How does an antibody grip a mostly helical surface where small alanines and larger nonpolar side chains lie among charged ones? It has to cover the greasy parts without stranding polar groups away from water. That was the problem posed by our target, a CBS domain-containing protein from Mesorhizobium.

Target sequence: MKSQAVLKPLTTARELVEAAIHFIPVGSIVSVRDIVAAVRKADPDLQVTDCELVETIMDRATLHGQFVCFDLRQV

Starting antibody Fv: VH: EVQLVQSGAEVKKPGESLKISCKGSGYKFSYYYTGWVRQMPGKGLEWMGIINAILGIIRYSPSFQGQVTISADKSITTAYLQWSSLKASDTAMYYCARFITDGRTGWFDLWGQGTLVTVSS VL: DIVMTQTPLSSPVTLGQPASISCRSSQSLLKRSGYNSLSWLQQRPGQPPRLLIYEASNRFSGVPDRFSGSGAGTDFTLKISRVEAEDVGVYYCMQDYDGTITFGGGTKVEIK

Predicted structure:
Amino acid sequence: MKSQAVLKPLTTARELVEAAIHFIPVGSIVSVRDIVAAVRKADPDLQVTDCELVETIMDRATLHGQFVCFDLRQV
Amino acid sequence: EVQLVQSGAEVKKPGESLKISCKGSGYKFSYYYTGWVRQMPGKGLEWMGIINAILGIIRYSPSFQGQVTISADKSITTAYLQWSSLKASDTAMYYCARFITDGRTGWFDLWGQGTLVTVSS
Amino acid sequence: DIVMTQTPLSSPVTLGQPASISCRSSQSLLKRSGYNSLSWLQQRPGQPPRLLIYEASNRFSGVPDRFSGSGAGTDFTLKISRVEAEDVGVYYCMQDYDGTITFGGGTKVEIK
């Protein structure tokens, strides 16, 4: 069972990812590298791994009907 | 106390440049998009574009792409709208507004007081 | 661009009577999430717009319960159950479906 402390960073990551991709049109390509960079810039102390963040990007982009470009070289 | 405060009214001539501002306070400015909306005299609302200063994302309406520049300075929690060469048809009220998304949809929940720009010969 | 068409253009209403404003989009606003990307704004004379309804039917904080939104897909309605003097103004629908934002042309509500 996850505690509130563990769930809060993932909730913040989801919110930032959703903000970052909201204005990307349906059917467009979402750059993982660009979204990760934007989220880390928005919250440098965000306590999620790059893997967790990539999973969030994939999940949210798919929900919005967007395609994902797996261009993260720092993973 | 959560508010958007815009710069004052402007009277300009065609061909002049202009930069108007929108300062957000009482919230984490950089976590949200700030949008710009034009209202020509007696007309409806037109979305011009949005910006998030930290996410580094700017999106223009196709109608305004190349016509204006949207920018922000996160250190003073301020968004800007600027023209390099004003036209008489730029005479309008300009609003800024905070854009909210819950990951499903989005909306403008907080609006500035507006900046009246008058461009006349 | 998604075109938003509002009717009527003007709605003169007797004080205390209902008002109904229609908004029609040129394509469905239903997102994969199951939510409609439609909001309603009110602009009182001489004031900036303010949010009334988001996600087609959710009333924004501080908005009186006489305002209600309904509809889905391409057809949406804003209702004011009993119009008050402070409800005079122009009402706009707004979509944020696909990377762009467009407004309806507006509906003027006035007391006759």

HC and LC denote the binder's heavy and light chains, each numbered sequentially. All structures and binding effects came from computation, not measurement.

## Round 1

With HC G106T in CDR-H3 and LC S33F in CDR-L1, predicted binding weakened. Neither this variant nor the start could be placed reliably on the target, so contacts offered no explanation. The start remained the template, our best design so far.

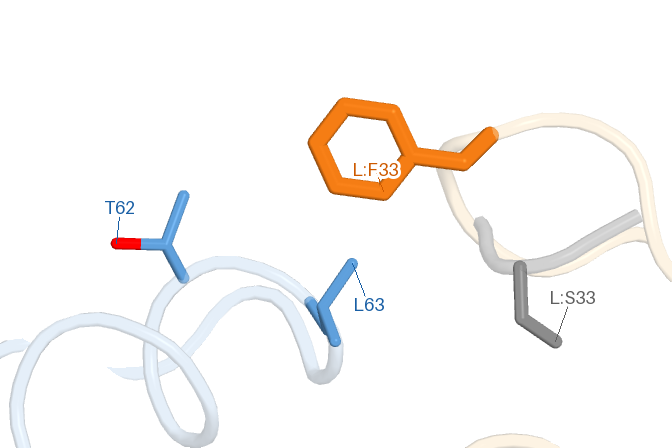
LC S33F near target T62 and L63, with the old side chain gray, the new one orange and target residues blue. The close-ups each come from a single predicted structure, whose polar contacts are dashed; some don't hold up in repeat predictions, and the text doesn't count them.

## Round 2

The HC R104G variant was predicted to bind far more tightly than the template. A credible pose emerged, with this CDR-H3 glycine just grazing target E18, H22 and H64. Since it touched so little, the likely benefit was room or backbone freedom for the loop. This became the template.

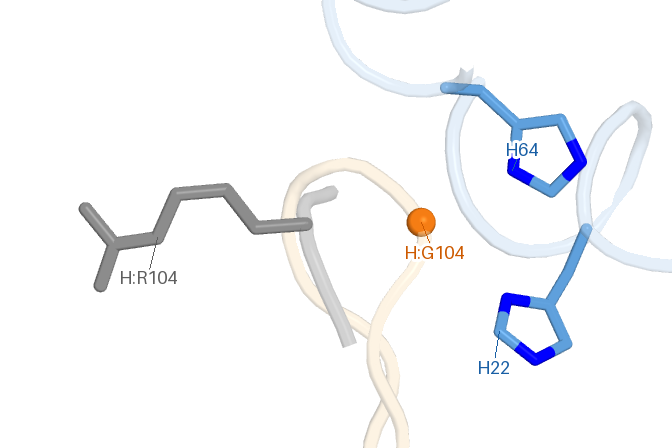
HC R104G near target H22 and H64, with the old binder laid onto the new pose.

## Round 3

With HC Y31H/I50W/G104Y, one substitution in each heavy-chain loop, expected binding fell sharply. HC Y31 had lain against target T12, L16 and D43, hydrogen-bonding to D43, while HC I50 had met target F23. Now no reliable pose remained. Crowding at HC 104 was plausible, but any of the three could have been responsible.

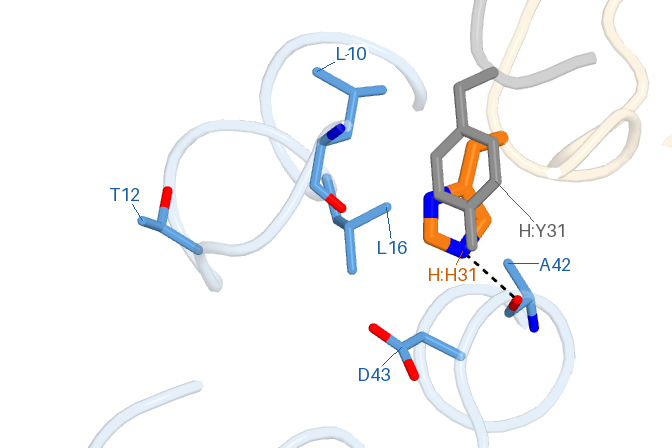
HC Y31H near target T12, L16 and D43.

## Round 4

Introducing HC I54V and LC R32Y/D98G weakened modelled binding. The CDR-H2 valine still met target A42, and LC Y32 added target V26 and H64 to the arginine's contact with G65. In CDR-L3, however, glycine gave up the aspartate's packing and hydrogen bond to the backbone of target V26, a possible source of the decline.

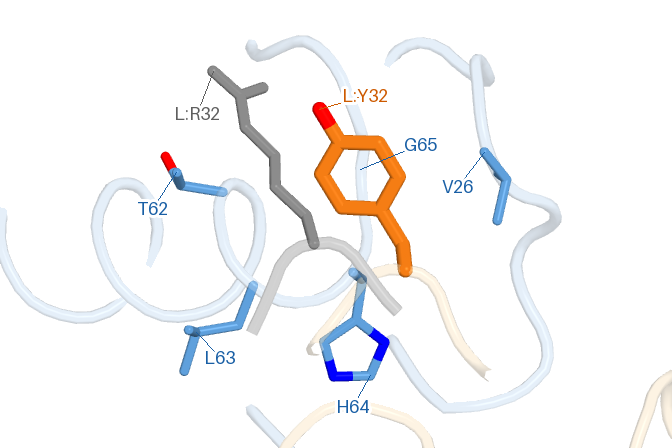
LC R32Y near target V26, H64 and G65.

## Round 5

The CDR-H1 variant HC Y31G/Y32A/Y33H was predicted to bind less tightly. Histidine preserved the contacts with target A19 and F23, but glycine surrendered most of HC Y31's packing, and alanine lost a hydrogen bond to target E15. The backbone bond between LC S33 and target L63 also went. New packing elsewhere on target E18 and F23 apparently could not compensate.

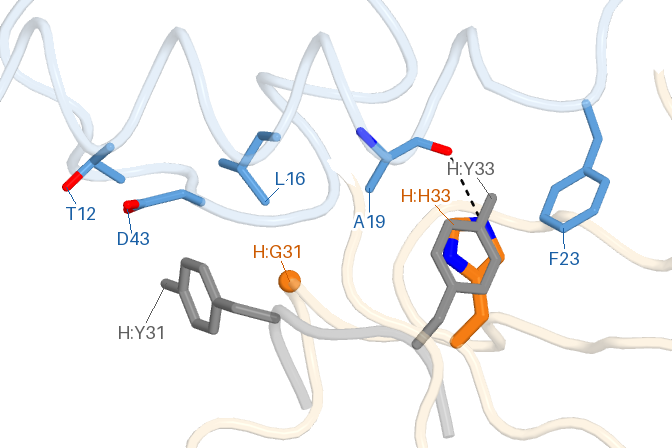
HC Y31G/Y33H near target T12, L16, A19, F23 and D43.

## Round 6

With HC I57Y in CDR-H2, expected binding dropped steeply. Isoleucine had only brushed target A19 and A20, whereas tyrosine rested against A20. Yet two hydrogen bonds vanished elsewhere, from HC Y32 to target E15 and from LC S33 to target L63. Perhaps the larger ring shifted how the whole antibody sat.

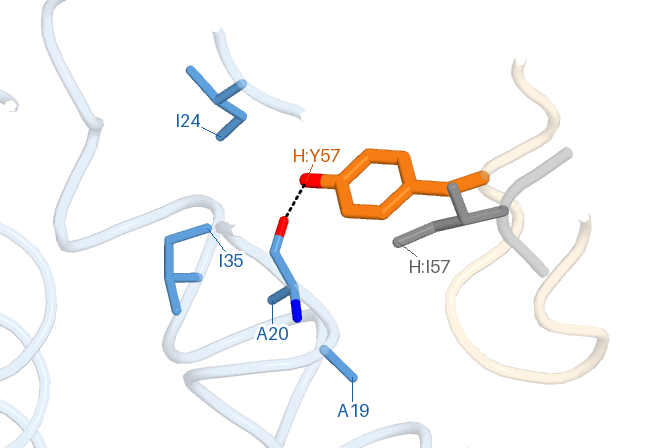
HC I57Y near target A19, A20, I24 and I35.

## Round 7

When LC D98I was introduced, predicted binding weakened. Aspartate had hydrogen-bonded to the backbone of target V26. Isoleucine's side chain cannot do that, and it found no lasting contact. As in round 4, this suggested that the polar group was useful in this template.

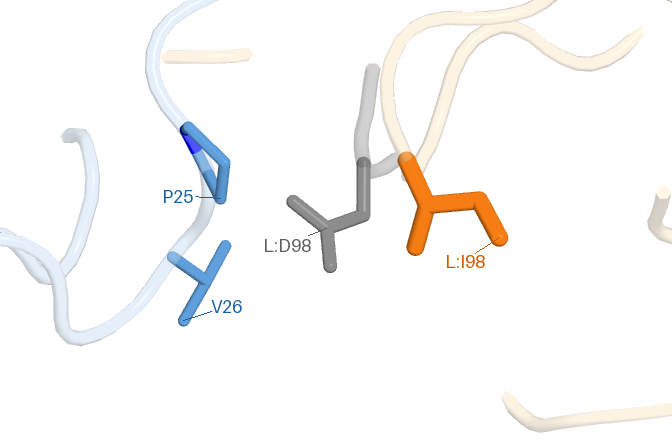
LC D98I near target P25 and V26.

## Round 8

The HC Y31F/Y33F/G103N variant was computed to bind about as tightly as the template, which stayed. Both phenylalanines kept their packing but, lacking hydroxyls, lost the hydrogen bonds to target D43 and A19. The CDR-H3 asparagine added bonds to target R14 and R60, while LC D98 let go of target V26. Gains and losses may have cancelled.

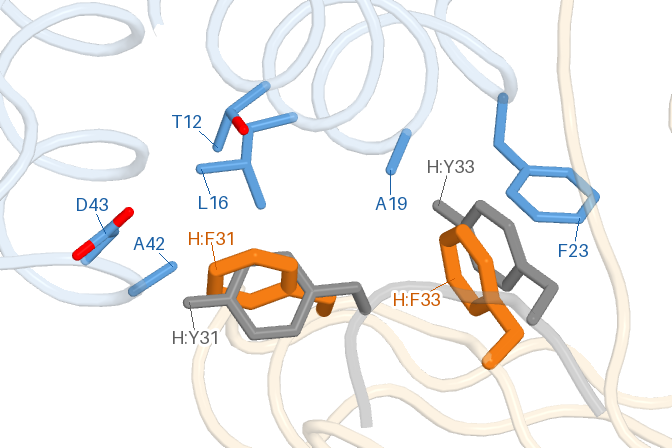
HC Y31F/Y33F near target T12, L16, A19, F23 and D43.

## Round 9

With HC N52L in CDR-H2, expected binding decreased. Leucine settled against target A19, which asparagine had only skimmed. But HC L55 lost that same alanine, HC Y31 lost target T12, and HC Y32 lost its bond to target E15. The leucine seemed to gain contact at its neighbours' expense.

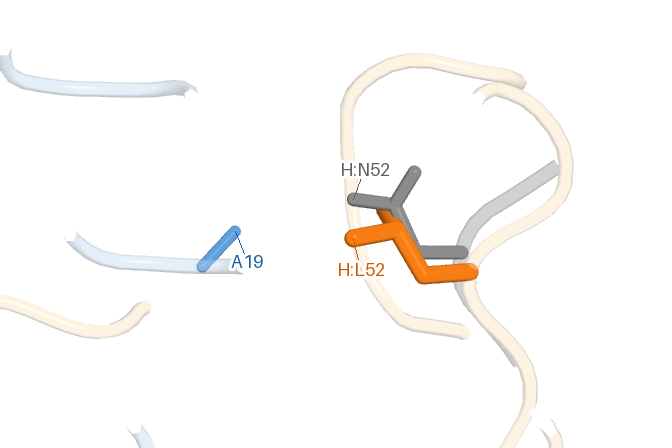
HC N52L beside target A19.

## Round 10

Introducing HC G103N alone left predicted binding about the same. The backbone bond to target E18 survived, and the amide again reached target R14 and R60, while HC Y32 lost its bond to target E15. Surface hydrogen bonds compete with water, which may have limited their value. The template was unchanged.

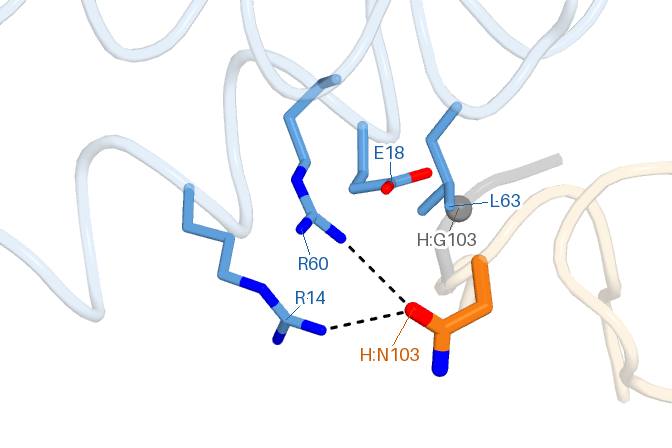
HC G103N near target R14, E18 and R60.

## Round 11

The variant with HC N52H and LC R32P was predicted to bind more tightly. Histidine lightly touched target L16 and A19, and proline extended the arginine's contact from target G65 to H64. HC I54 and L55 both gained packing against target L16, although LC D98 lost its packing against target V26. Better nonpolar coverage may have helped, but neither substitution was tested alone. Both entered the template.

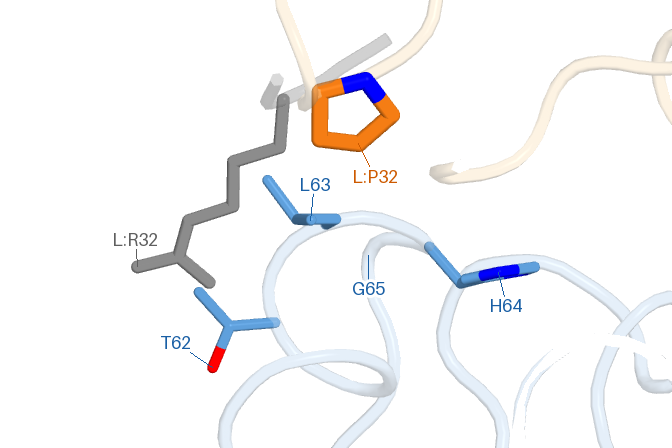
LC R32P near target H64 and G65.

## Round 12

With HC Y31F/L55F and LC P32R, expected binding fell below the new template's. HC F55 kept all of leucine's partners, but HC F31 lost the bond to target D43, and the restored arginine lost target H64. HC I54 also left target L16, and LC S33 lost its backbone bond to target L63. These effects could not be separated.

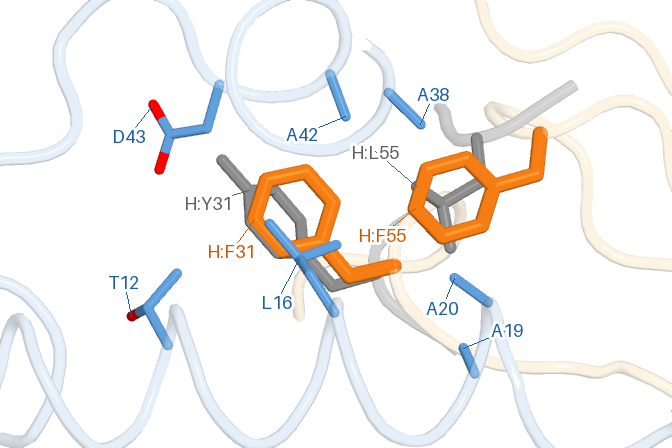
HC Y31F/L55F near target L16, A19, A20, A38 and D43.

## Round 13

Introducing HC I54V/L55F and LC P32Y improved modelled binding. Valine traded target L16 for K41 while keeping A42. Phenylalanine gave up target L16 and A42 but covered A19, A20 and A38, whose small side chains plausibly left room for a ring. Tyrosine added target V26 to H64 and G65, and HC T101 gained a bond to the backbone of target A19.

Each of these three residues had appeared in a losing combination, so their company evidently mattered. All three were carried forward.

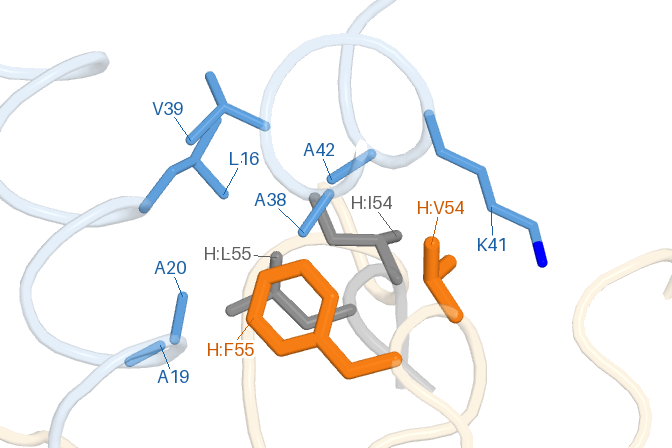
HC I54V/L55F near target A19, A20, A38, K41 and A42.

## Round 14

The HC Y31E/G104L/G106T variant was predicted to bind far less tightly, and it had no dependable pose. In the template, HC G104 had made a backbone hydrogen bond to target H64, and HC G106 had grazed target H22. Larger residues might have disturbed that loop, while glutamate would have replaced a ring with a negative charge near target D43.

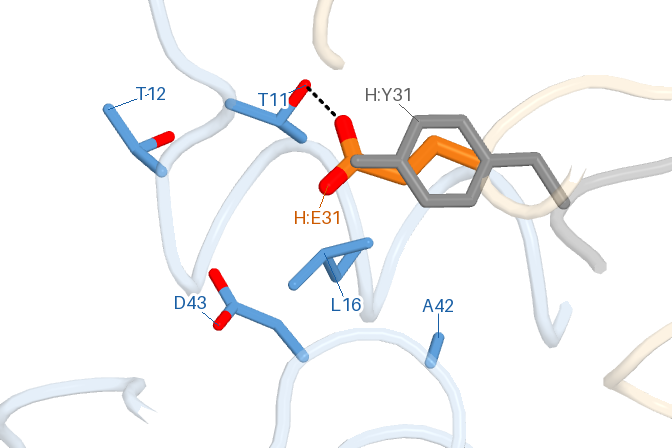
HC Y31E near target T12, L16 and D43.

## Round 15

With HC F99L/G104R in CDR-H3, expected binding decreased. Leucine, like phenylalanine, made only glancing contact. Arginine did fit this time, lying against target H64 and bonding to the backbone of target I24, but glycine's backbone bond to H64 disappeared, and LC Y32 lost target V26. The exchange seemed a poor one, though leucine may have contributed.

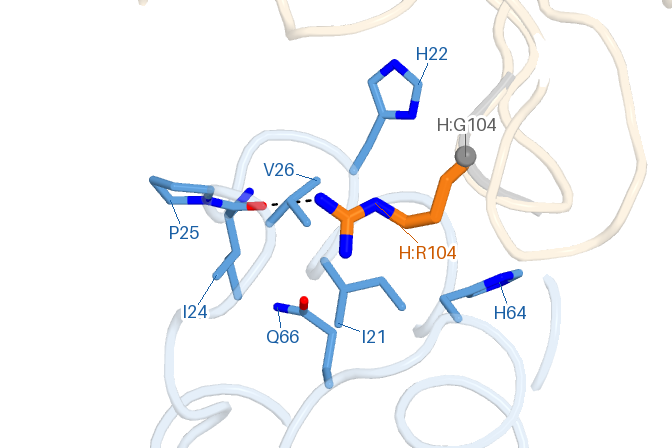
HC G104R near target I24, V26 and H64.

## Round 16

When HC F55Y/R59T and LC S33D were introduced, predicted binding weakened. Tyrosine added contact with target A42 and a bond to the backbone of target L16, and aspartate kept serine's hold on target L63. The shorter CDR-H2 threonine, however, scarcely reached target F23, which arginine had covered. That loss, or the cost of shielding new polar groups from water, might explain the result.

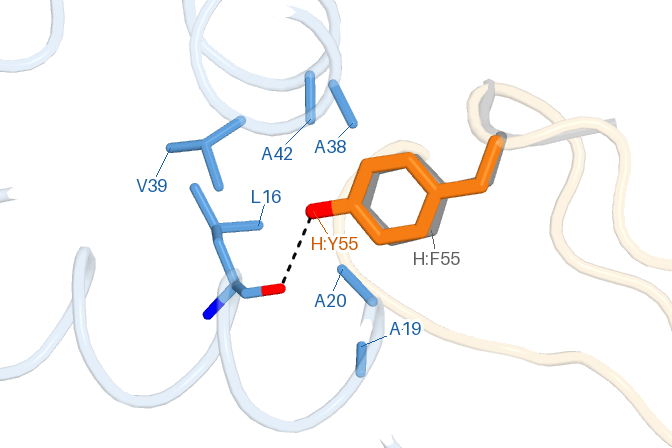
HC F55Y near target L16, A19, A20, A38 and A42.

## What the predictions favored

The best design came from round 13. It carried HC N52H/I54V/L55F/R104G and LC R32Y, and was predicted to bind far better than the start, with a confidently modelled interface.

Final sequence: VH: EVQLVQSGAEVKKPGESLKISCKGSGYKFSYYYTGWVRQMPGKGLEWMGIIHAVFGIIRYSPSFQGQVTISADKSITTAYLQWSSLKASDTAMYYCARFITDGGTGWFDLWGQGTLVTVSS VL: DIVMTQTPLSSPVTLGQPASISCRSSQSLLKYSGYNSLSWLQQRPGQPPRLLIYEASNRFSGVPDRFSGSGAGTDFTLKISRVEAEDVGVYYCMQDYDGTITFGGGTKVEIK

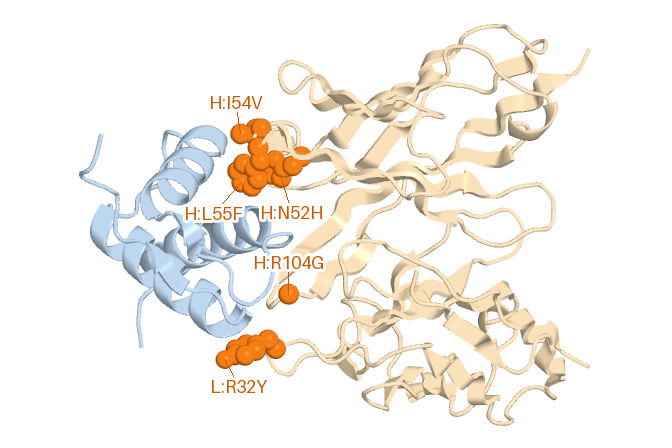
The whole final complex, with the target pale blue, the binder pale orange and side chains differing from the start as orange spheres.

So what did this target want? The predictions favored rings over its nonpolar patches: HC Y31 on target T12 and L16, HC F55 on the alanines, and LC Y32 across target V26, H64 and G65. HC Y33, I50, I57 and R59 surrounded target F23, and a compact HC V54 met target K41 and A42.

They also favored glycine at HC 104, the clearest single gain, within a network of backbone bonds from HC G103, HC G104 and LC S33 to target E18, H64 and L63, respectively. Polar side chains completed the interface: HC Y31 with target D43, HC Y32 with target E15, LC D96 with target H22, and HC D102 in a salt bridge with target R60, despite the like charge of target E18 nearby.

They argued against tyrosine at HC 57, leucine at HC 52 and isoleucine at LC 98, and against combinations that stripped the CDR-H1 rings or enlarged HC 104 or 106. An added contact tended not to pay when established hydrogen bonds were lost elsewhere.